# Fitting an antibody to a DUF7552 domain

An arginine stands in a loop of the target, close to an aspartate and beside helices bearing leucines and tyrosines. The target is a DUF7552 domain-containing protein from Halorubellus, possibly just one domain of it, and the binder is an antibody Fv. All structures and binding effects here are computed, not observed.

Target: MAATANSSPGSPSLCSLRRRVEALAAPDGAFVVATVDTGIRPVPAAGLRFDSPGAAREAAALTEAYRRALRRYDSRLPRYDVVARRDSCSRR

Starting binder: VH: EVQLVESGGGLVQPGGSLRLSCAASGFTFSSYAMHWVRQAPGKGLEWVGALLENGDTDYNSNLKSRFTISRDTSKNTVYLQMNSLRAEDTAVYYCAREYSYGDTRYFDYWGQGTLVTVSS VL: DIQMTQSPSSLSASVGDRVTITCRASESIVYLLSWYQQKPGKAPKLLIYNFNTLQSGVPSRFSGSGSGTDFTLTISSLQPEDFATYYCKQHLIKSLTFGQGTKVEIK

Here is the predicted structure of the unmutated complex.
């Protein structure tokens, strides 16, 4: 089997999880998804903002699911505990 | 100064074997993943495989059965063992150092390459 | 595996021209893309990582843009030393893949 043609070109779970995170985003939102201890904003939620704590918590859960699936491809991918966090600085 | 120097290339008959070396200097060798990338004459870049920081290896699936990556940390050297060589393995073989932090990864230093020619 | 498709395969341009090279991924790589320059007979050299961040020492005429599946390398004013082949590379999935390359020739 030519894995390149049928290999995860857009594994439905990775694509669908990313799209669900993006669908929750609001450009002017006060909340972000970030790590508990260091404030790192990991993919796929990096650069996205959310306008409610509920949307951000759902995005955090989806981010963990996305990263769990992605670690099948890269075992070095950091295992972050991510949470919804109010970002006290305005985003631009 | 970071330096990567490949060696061990040359002419080999189909079905033969060859071991390439990449001697590294100027950085803490065990802190970086090292990669092999090849380029057939007139063609693009093709990833061959990696030796990760923790000693694990990853390979291009098309090459996995014939190629093995290893290291000697006392010599700051990564190796590419190539077996059952074919004409299509003719290429310049580069080693590259991977910068990795969080989700960010890229090849920040490359060696000059060593030519492998597989010809009867 | 994620396929990376570059366009165009080659182009000819004059010094001072704005040059645009595109790279498309077969699935979203979020922003995990880097650009490399390779001059004839030389090893590749990193230009841009994380799609739009210039490596130290790279001239500001180089820039990157895009997101998800579609990414662009731009040279705002082509210089004679920019005659080279350019490659994109994804690093979302450990089976790393390069685009096929774009050769930039000076008229």
């Amino acid at each position: 089997m030519a894995a390149t043609a049928n290999s995860s070109p857009g594994s439905p779970s990775l694509c669908s999880l990313r799209r669900r995170v993006e669908a929750l985003a609001a450009p002017d939102g006060a909340f972000v998804v970030a790590t508990v201890d260091t404030g790192i904003r990991p993919v796929p939620a990096a650069g996205l903002r959310f306008d409610s704590p509920g949307a951000a918590r759902e995005a955090a859960a989806l981010t963990e699911a996305y990263r769990r699936a992605l670690r099948r491809y890269d075992s070095r991918l950091p295992r972050y505990d991510v949470v919804a966090r109010r970002d006290s600085c305005s985003r631009r | 100064e970071v330096q990567l120097v490949e060696s061990g290339g040359g002419l080999v008959q189909p079905g033969g074997s060859l071991r390439l070396s990449c001697a590294a200097s100027g950085f803490t060798f065990s802190s970086y993943a090292m990669h092999w990338v090849r380029q057939a004459p007139g063609k693009g870049l093709e990833w061959v495989g990696a030796l990760l920081e923790n000693g694990d290896t990853d390979y291009n699936s098309n090459l996995k059965s014939r190629f093995t990556i290893s290291r000697d940390t006392s010599k700051n050297t990564v190796y590419l063992q190539m077996n059952s060589l074919r004409a299509e393995d003719t290429a310049v073989y580069y080693c590259a150092r991977e910068y990795s932090y969080g989700d960010t990864r890229y090849f920040d230093y490359w060696g000059q390459g060593t030519l492998v020619t597989v010809s009867s | 595996d994620i396929q990376m498709t570059q366009s165009p395969s080659s182009l000819s341009a004059s010094v001072g021209d704005r040059v645009t090279i595109t790279c498309r991924a077969s699935e979203s790589i979020v922003y995990l893309l880097s650009w490399y320059q390779q001059k004839p007979g030389k090893a590749p050299k990193l230009l841009i990582y994380n799609f739009n961040t210039l490596q130290s020492g790279v001239p500001s005429r180089f820039s990157g843009s895009g997101s998800g599946t579609d990414f662009t390398l731009t040279i705002s004013s082509l210089q004679p030393e920019d005659f080279a082949t350019y490659y994109c590379k994804q690093h979302l999935i450990k089976s790393l893949t390069f685009g096929q390359g774009t050769k930039v020739e000076i008229k």

Numbering runs sequentially along each chain. Binder residues are marked heavy-chain or light-chain, and all others are the target's.

## The charged patch around Arg76

Heavy-chain Arg105 forms a salt bridge with Asp74 but lies near the like charge of Arg76. Light-chain Glu27 has no steady contact, and light-chain Leu92 rests on Leu70. Would heavy-chain R105I with light-chain E27Q/L92V compromise the hold?

Yes, the predicted hold weakens, and no reliable pose emerges. Isoleucine removes the repulsion but also the bridge, which may matter more.

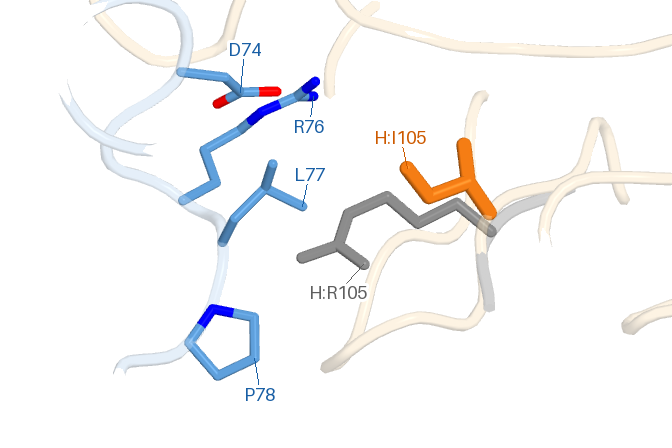
Heavy-chain R105I near Asp74 and Arg76, with the old side chain gray, the new one orange and target residues blue. Throughout, dashed lines are the polar contacts of just the one model drawn; the text counts only contacts that most of the models share.

Heavy-chain Asp103 bridges to Arg67, packs against Val43 and hydrogen-bonds to its backbone. Does heavy-chain D103Q/R105L, which also replaces Asp74's partner, bind about as well as the start?

No, it is predicted to bind worse, and its placement is uncertain. Two neutral side chains cannot replace two salt bridges, a plausible cause.

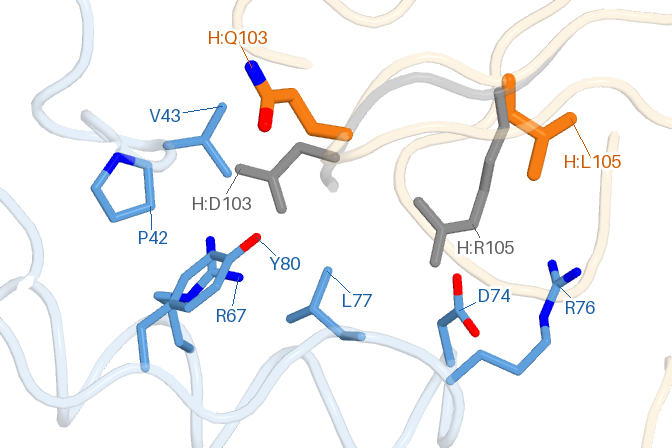
Heavy-chain D103Q/R105L near Val43, Arg67, Asp74 and Arg76.

Heavy-chain Leu52 lies against Arg76, and light-chain Ile93 against Tyr73. After heavy-chain L52I with light-chain I93F, does binding go down?

No, predicted binding goes up, and this design becomes the running best. The pose shifts: heavy-chain Ile52 still meets Arg76, and the backbone of light-chain Phe93 hydrogen-bonds to Asp74. Light-chain Ser28 and Lys94 stop packing on Arg18 and Tyr73, respectively. The new bond may help, but neither mutation can be credited alone.

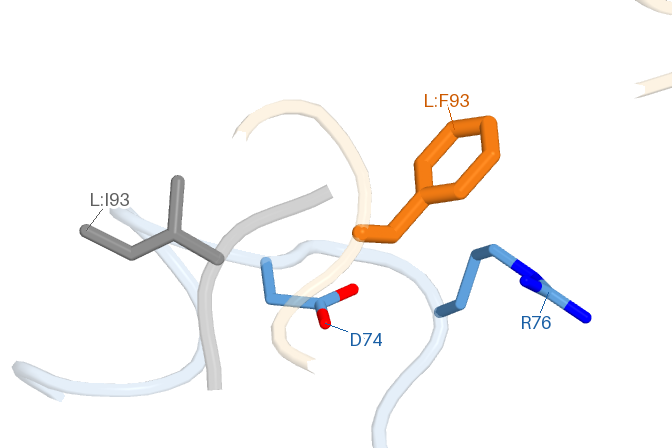
Light-chain I93F beside Asp74 and Arg76.

## The edges of the site, from Val43 to Asp74

Light-chain Tyr31 touches Val43, while light-chain Phe93 has its backbone bond to Asp74. Would light-chain Y31F/F93I loosen the grip?

Yes, the modelled grip loosens, with no dependable pose. Dropping a hydroxyl and restoring isoleucine look mild, and the contacts do not explain the loss.

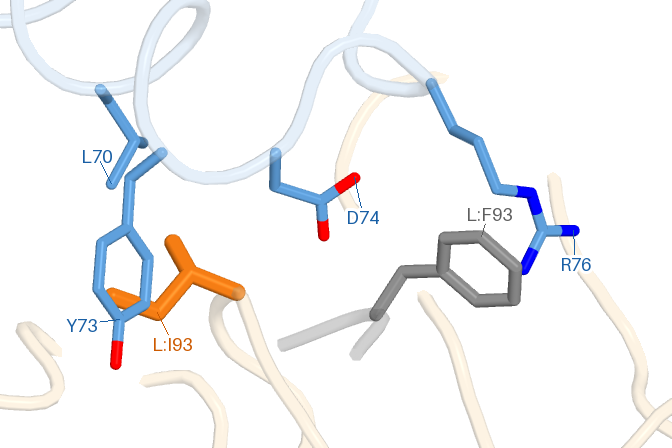
Light-chain F93I near Tyr73, Asp74 and Arg76.

Heavy-chain R105T with light-chain F93Y changes two partners of Asp74, one bound by a salt bridge and one through its backbone. True or false: this design and the running best bind about equally?

False, it is predicted to bind far worse and finds no convincing position. Tyrosine could keep a backbone bond, so suspicion falls on the missing positive charge.

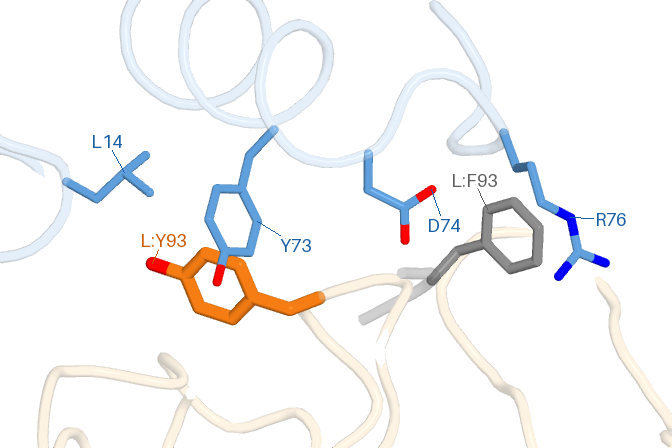
Light-chain F93Y near Tyr73, Asp74 and Arg76.

Heavy-chain Glu98 pairs with Arg76, next to the bridge from heavy-chain Arg105 to Asp74. Does binding fall after heavy-chain E98L/R105Y?

Yes, computed binding falls sharply, and the pose is unresolved. Both charged target residues lose a partner, which greasy or aromatic bulk probably cannot make up for.

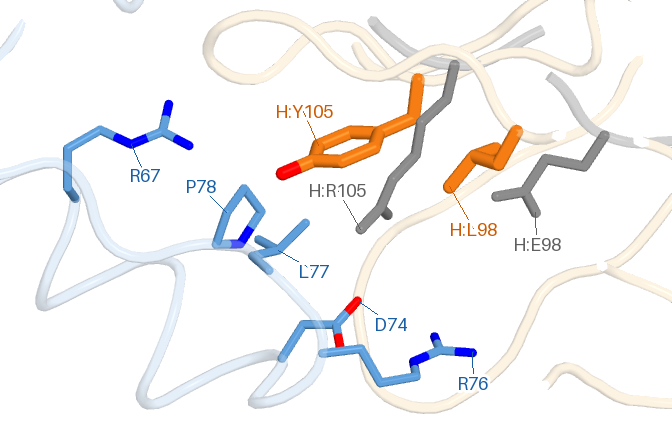
Heavy-chain R105Y/E98L near Asp74 and Arg76.

Heavy-chain Ile52 leans on Arg76, whereas light-chain Val30 now has no steady contact. Would heavy-chain I52Y with light-chain V30G compromise the hold?

Yes, severely, in the prediction, and no trustworthy pose remains. The ring may fit poorly beside Arg76, or glycine may make its loop too flexible.

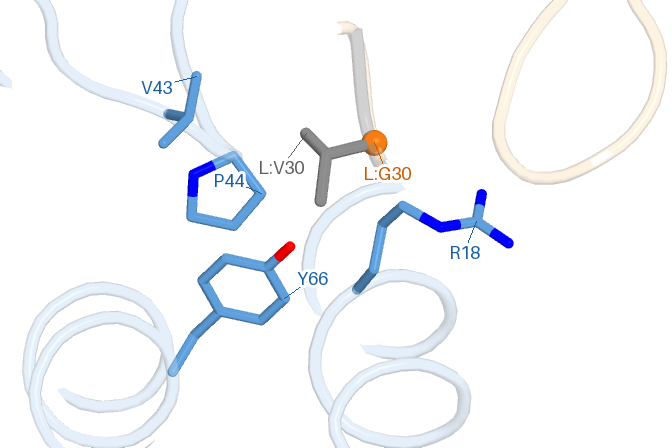
Light-chain V30G near Arg18, Val43 and Tyr66.

Light-chain Leu92 grazes Leu70 and Asp74, and light-chain Phe93 bonds to Asp74 through its backbone. Is light-chain L92R/F93S a match for the running best?

No, its expected binding is far worse, with no settled placement. Arginine might seem to suit Asp74, but the pair strips nonpolar surface from beside Leu70 and adds positive charge to an arginine-rich site.

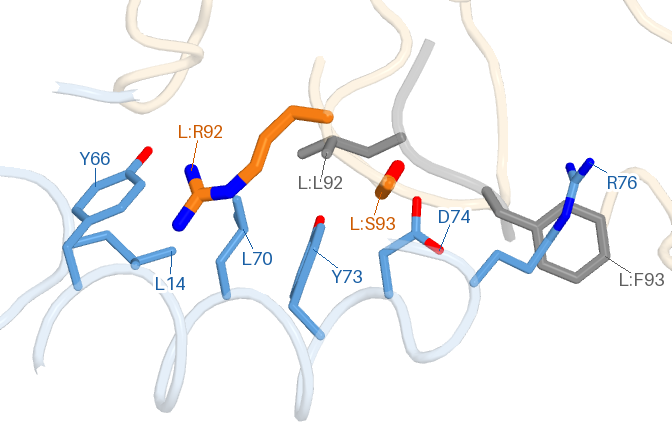
Light-chain L92R/F93S near Leu70, Tyr73 and Asp74.

## The helix face and the loop beyond it

Light-chain Tyr31 contacts Val43, light-chain Leu32 has no steady partner, and light-chain Phe93 bonds to Asp74. After light-chain Y31F/L32P/F93I, does binding go down?

No, it rises in the model, making this the running best. On the light chain, Phe31 reaches Val43, Leu70 and Leu77, Ile93 packs on Asp74, and Ser28 and Lys94 regain their packing. Only L32P separates this design from the earlier Y31F/F93I, so proline makes the difference here. Lacking a steady contact itself, it probably shapes the loop to seat the neighbouring ring.

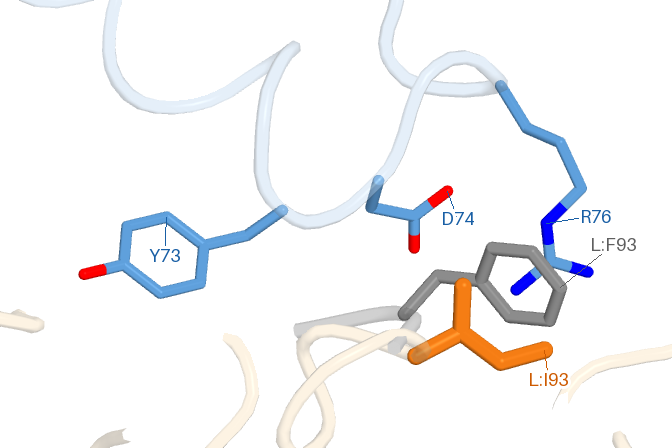
Light-chain F93I beside Tyr73, Asp74 and Arg76.

Heavy-chain Ile52 meets Arg76, heavy-chain Gly102 brushes Leu77 and Pro78, and light-chain Ile93 lies on Asp74. Would heavy-chain I52Y/G102S with light-chain I93K weaken the hold?

Yes, the predicted hold is much weaker. Heavy-chain Tyr52 keeps Arg76, and heavy-chain Ser102 hydrogen-bonds to Tyr80. Light-chain Lys93 packs on Tyr73 without bridging to Asp74. Light-chain Ile29 gains Leu14, but light-chain Ser28 and Lys94 lose their packing again. The new contacts apparently do not repay the disturbed fit.

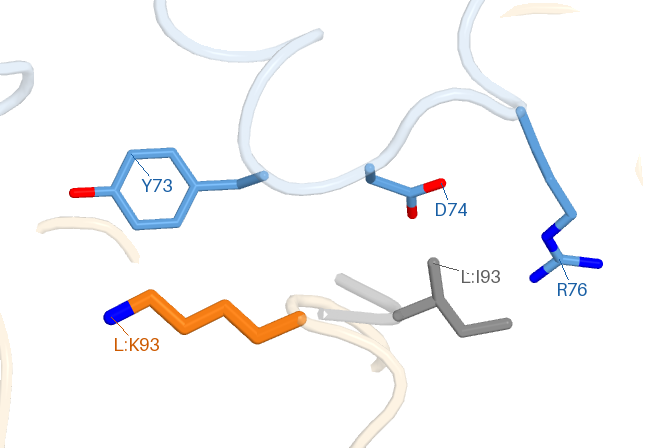
Light-chain I93K beside Tyr73, Asp74 and Arg76.

Light-chain Ser28 touches Cys15 and Arg18 and hydrogen-bonds to Arg18 and Tyr66. Light-chain Leu92 covers Leu70 and Tyr73, and heavy-chain Arg105 still bridges to Asp74. True or false: heavy-chain R105M with light-chain S28P/L92Q leaves binding about equal?

False, predicted binding is far worse, and the pose is doubtful. Hydrogen-bond donors, nonpolar packing and a salt bridge are all sacrificed, and any could be responsible.

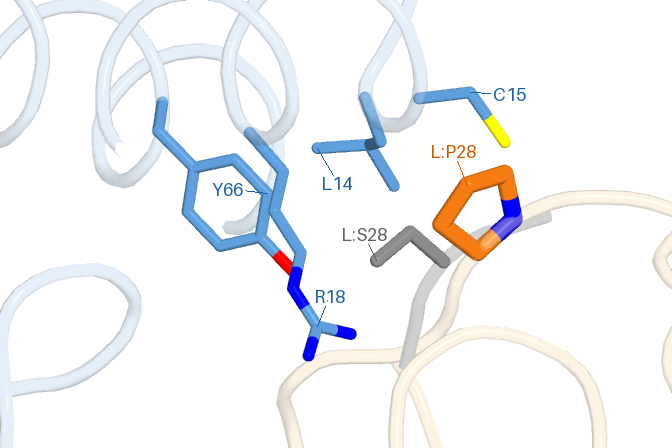
Light-chain S28P near Cys15, Arg18 and Tyr66.

Heavy-chain Ser100 only skims Arg76, as light-chain His91 does Asp74. Does binding drop after heavy-chain S100T with light-chain H91N?

No, computed binding improves, and the design becomes the running best. Both new residues stay marginal. Elsewhere on the light chain, Ile29 gains Leu14, Val30 gains a backbone bond to Tyr66, and Ser28 trades packing on Arg18 for a backbone bond. The benefit seems indirect, perhaps from better-seated loops.

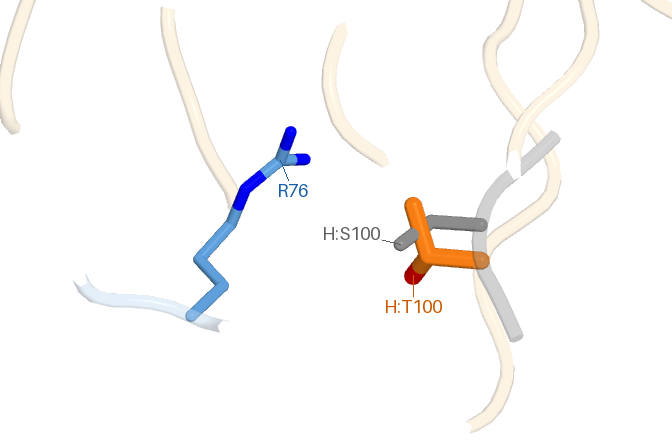
Heavy-chain S100T beside Arg76.

## Around Leu70, Tyr73 and Leu77

Heavy-chain Gly102 lightly touches Leu77, Pro78 and Tyr80, while light-chain Phe31 sits on Leu70 and Leu77. Would heavy-chain G102P with light-chain F31Y compromise the hold?

Yes, the modelled hold suffers greatly, leaving no credible pose. Proline may forbid a turn that glycine allows, and the hydroxyl may be unwelcome among leucines.

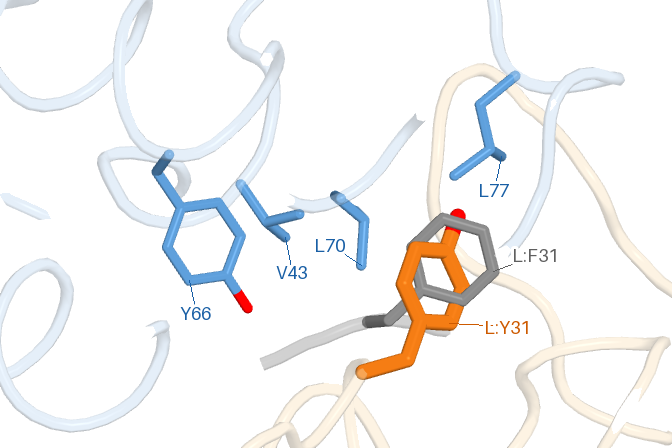
Light-chain F31Y near Val43, Leu70 and Leu77.

Heavy-chain Ala33 just reaches Arg76, and light-chain Ile93 packs on Asp74 and bonds to it through the backbone. Does heavy-chain A33V with light-chain I93V bind about as well as the running best?

No, it is predicted to bind far worse. Both valines press on Arg76, and the Asp74 contacts survive. Despite some gains elsewhere, heavy-chain Glu53 loses its bridge to Arg76, and light-chain Ser95 leaves Tyr73. Crowding the arginine may cost it a charged partner.

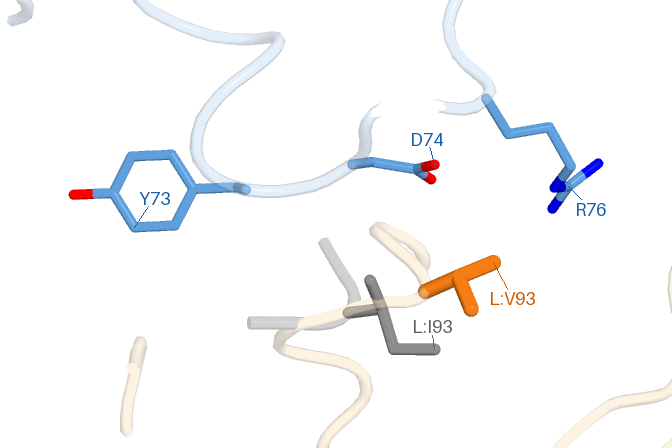
Light-chain I93V beside Tyr73, Asp74 and Arg76.

Heavy-chain Ile52 flanks Arg76, and light-chain Phe31 covers Leu70 and Leu77. After heavy-chain I52W with light-chain F31Y, does binding go down?

Yes, steeply, by the computation. Both rings keep those contacts, and light-chain Tyr31 adds Val43. A few other contacts appear, but heavy-chain Glu98 loses its bridge to Arg76, and light-chain Ser28 its backbone bond to Arg18. Tryptophan's bulk may upset the charge pairing.

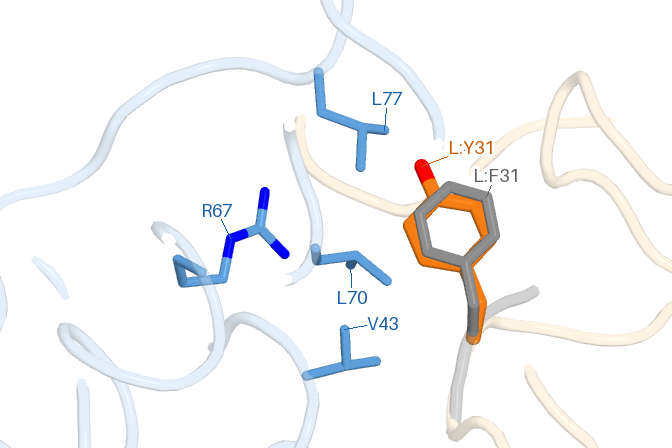
Light-chain F31Y among Val43, Leu70 and Leu77.

Light-chain Leu92 spans Leu70 and Tyr73, next to light-chain Ile93 with its packing and backbone bond on Asp74. Would light-chain L92F/I93P loosen the grip?

Yes, the predicted grip loosens and the pose shifts. On the light chain, Phe92 trades Leu70 for Leu14, Ile29 loses Leu14, and Pro93 touches Tyr73 and Asp74 without the bond. Heavy-chain Asp103 regains Val43. Proline has no backbone NH to donate, which may contribute to the loss.

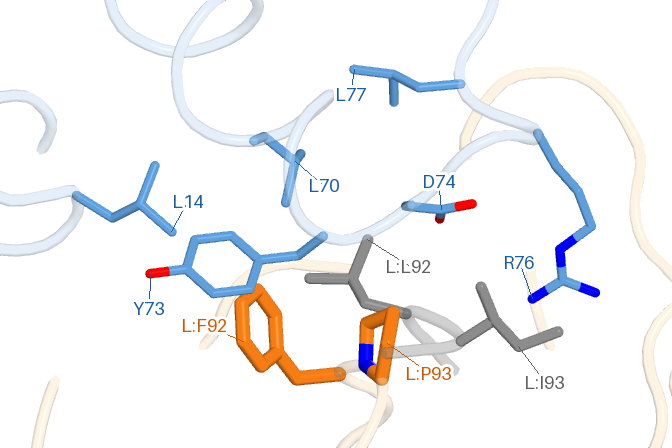
Light-chain L92F/I93P near Leu14, Leu70, Tyr73 and Asp74.

## The whole interface

The best design carries heavy-chain L52I/S100T and light-chain Y31F/L32P/H91N. It is predicted to bind far better than the start, with a confidently modelled interface.

Final binder: VH: EVQLVESGGGLVQPGGSLRLSCAASGFTFSSYAMHWVRQAPGKGLEWVGALIENGDTDYNSNLKSRFTISRDTSKNTVYLQMNSLRAEDTAVYYCAREYTYGDTRYFDYWGQGTLVTVSS VL: DIQMTQSPSSLSASVGDRVTITCRASESIVFPLSWYQQKPGKAPKLLIYNFNTLQSGVPSRFSGSGSGTDFTLTISSLQPEDFATYYCKQNLIKSLTFGQGTKVEIK

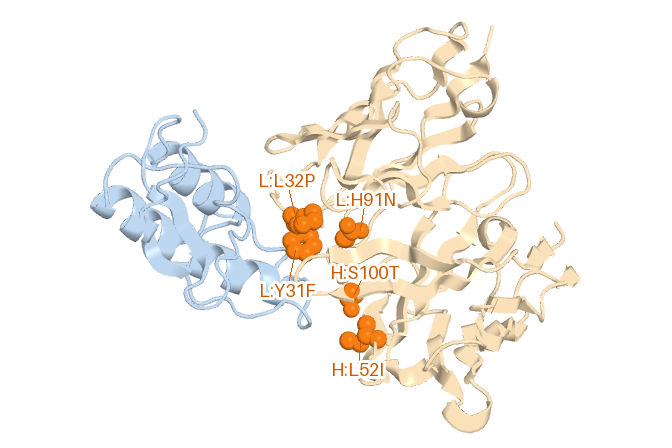
The final complex, with the target pale blue, the binder pale orange and the changed side chains as orange spheres.

The predictions favor matched charges on the heavy chain: Glu53 and Glu98 for Arg76, Asp103 for Arg67, and Arg105 for Asp74. Compact, nonpolar heavy-chain Ile52 suits the flank of Arg76.

On the light chain, they favor nonpolar cover: Phe31, supported by Pro32, on Leu70 and Leu77, Leu92 on Leu70 and Tyr73, and Ile29 on Leu14. Backbone bonds from light-chain Ser28, Val30, Ile93 and Lys94 hold Arg18, Tyr66, Asp74 and Tyr73, respectively.

Though always tested alongside other mutations, the changes to avoid appear to be neutralizing the bridging residues, putting large rings at heavy-chain 52, replacing heavy-chain Gly102, and placing polar side chains at light-chain 92 or 93.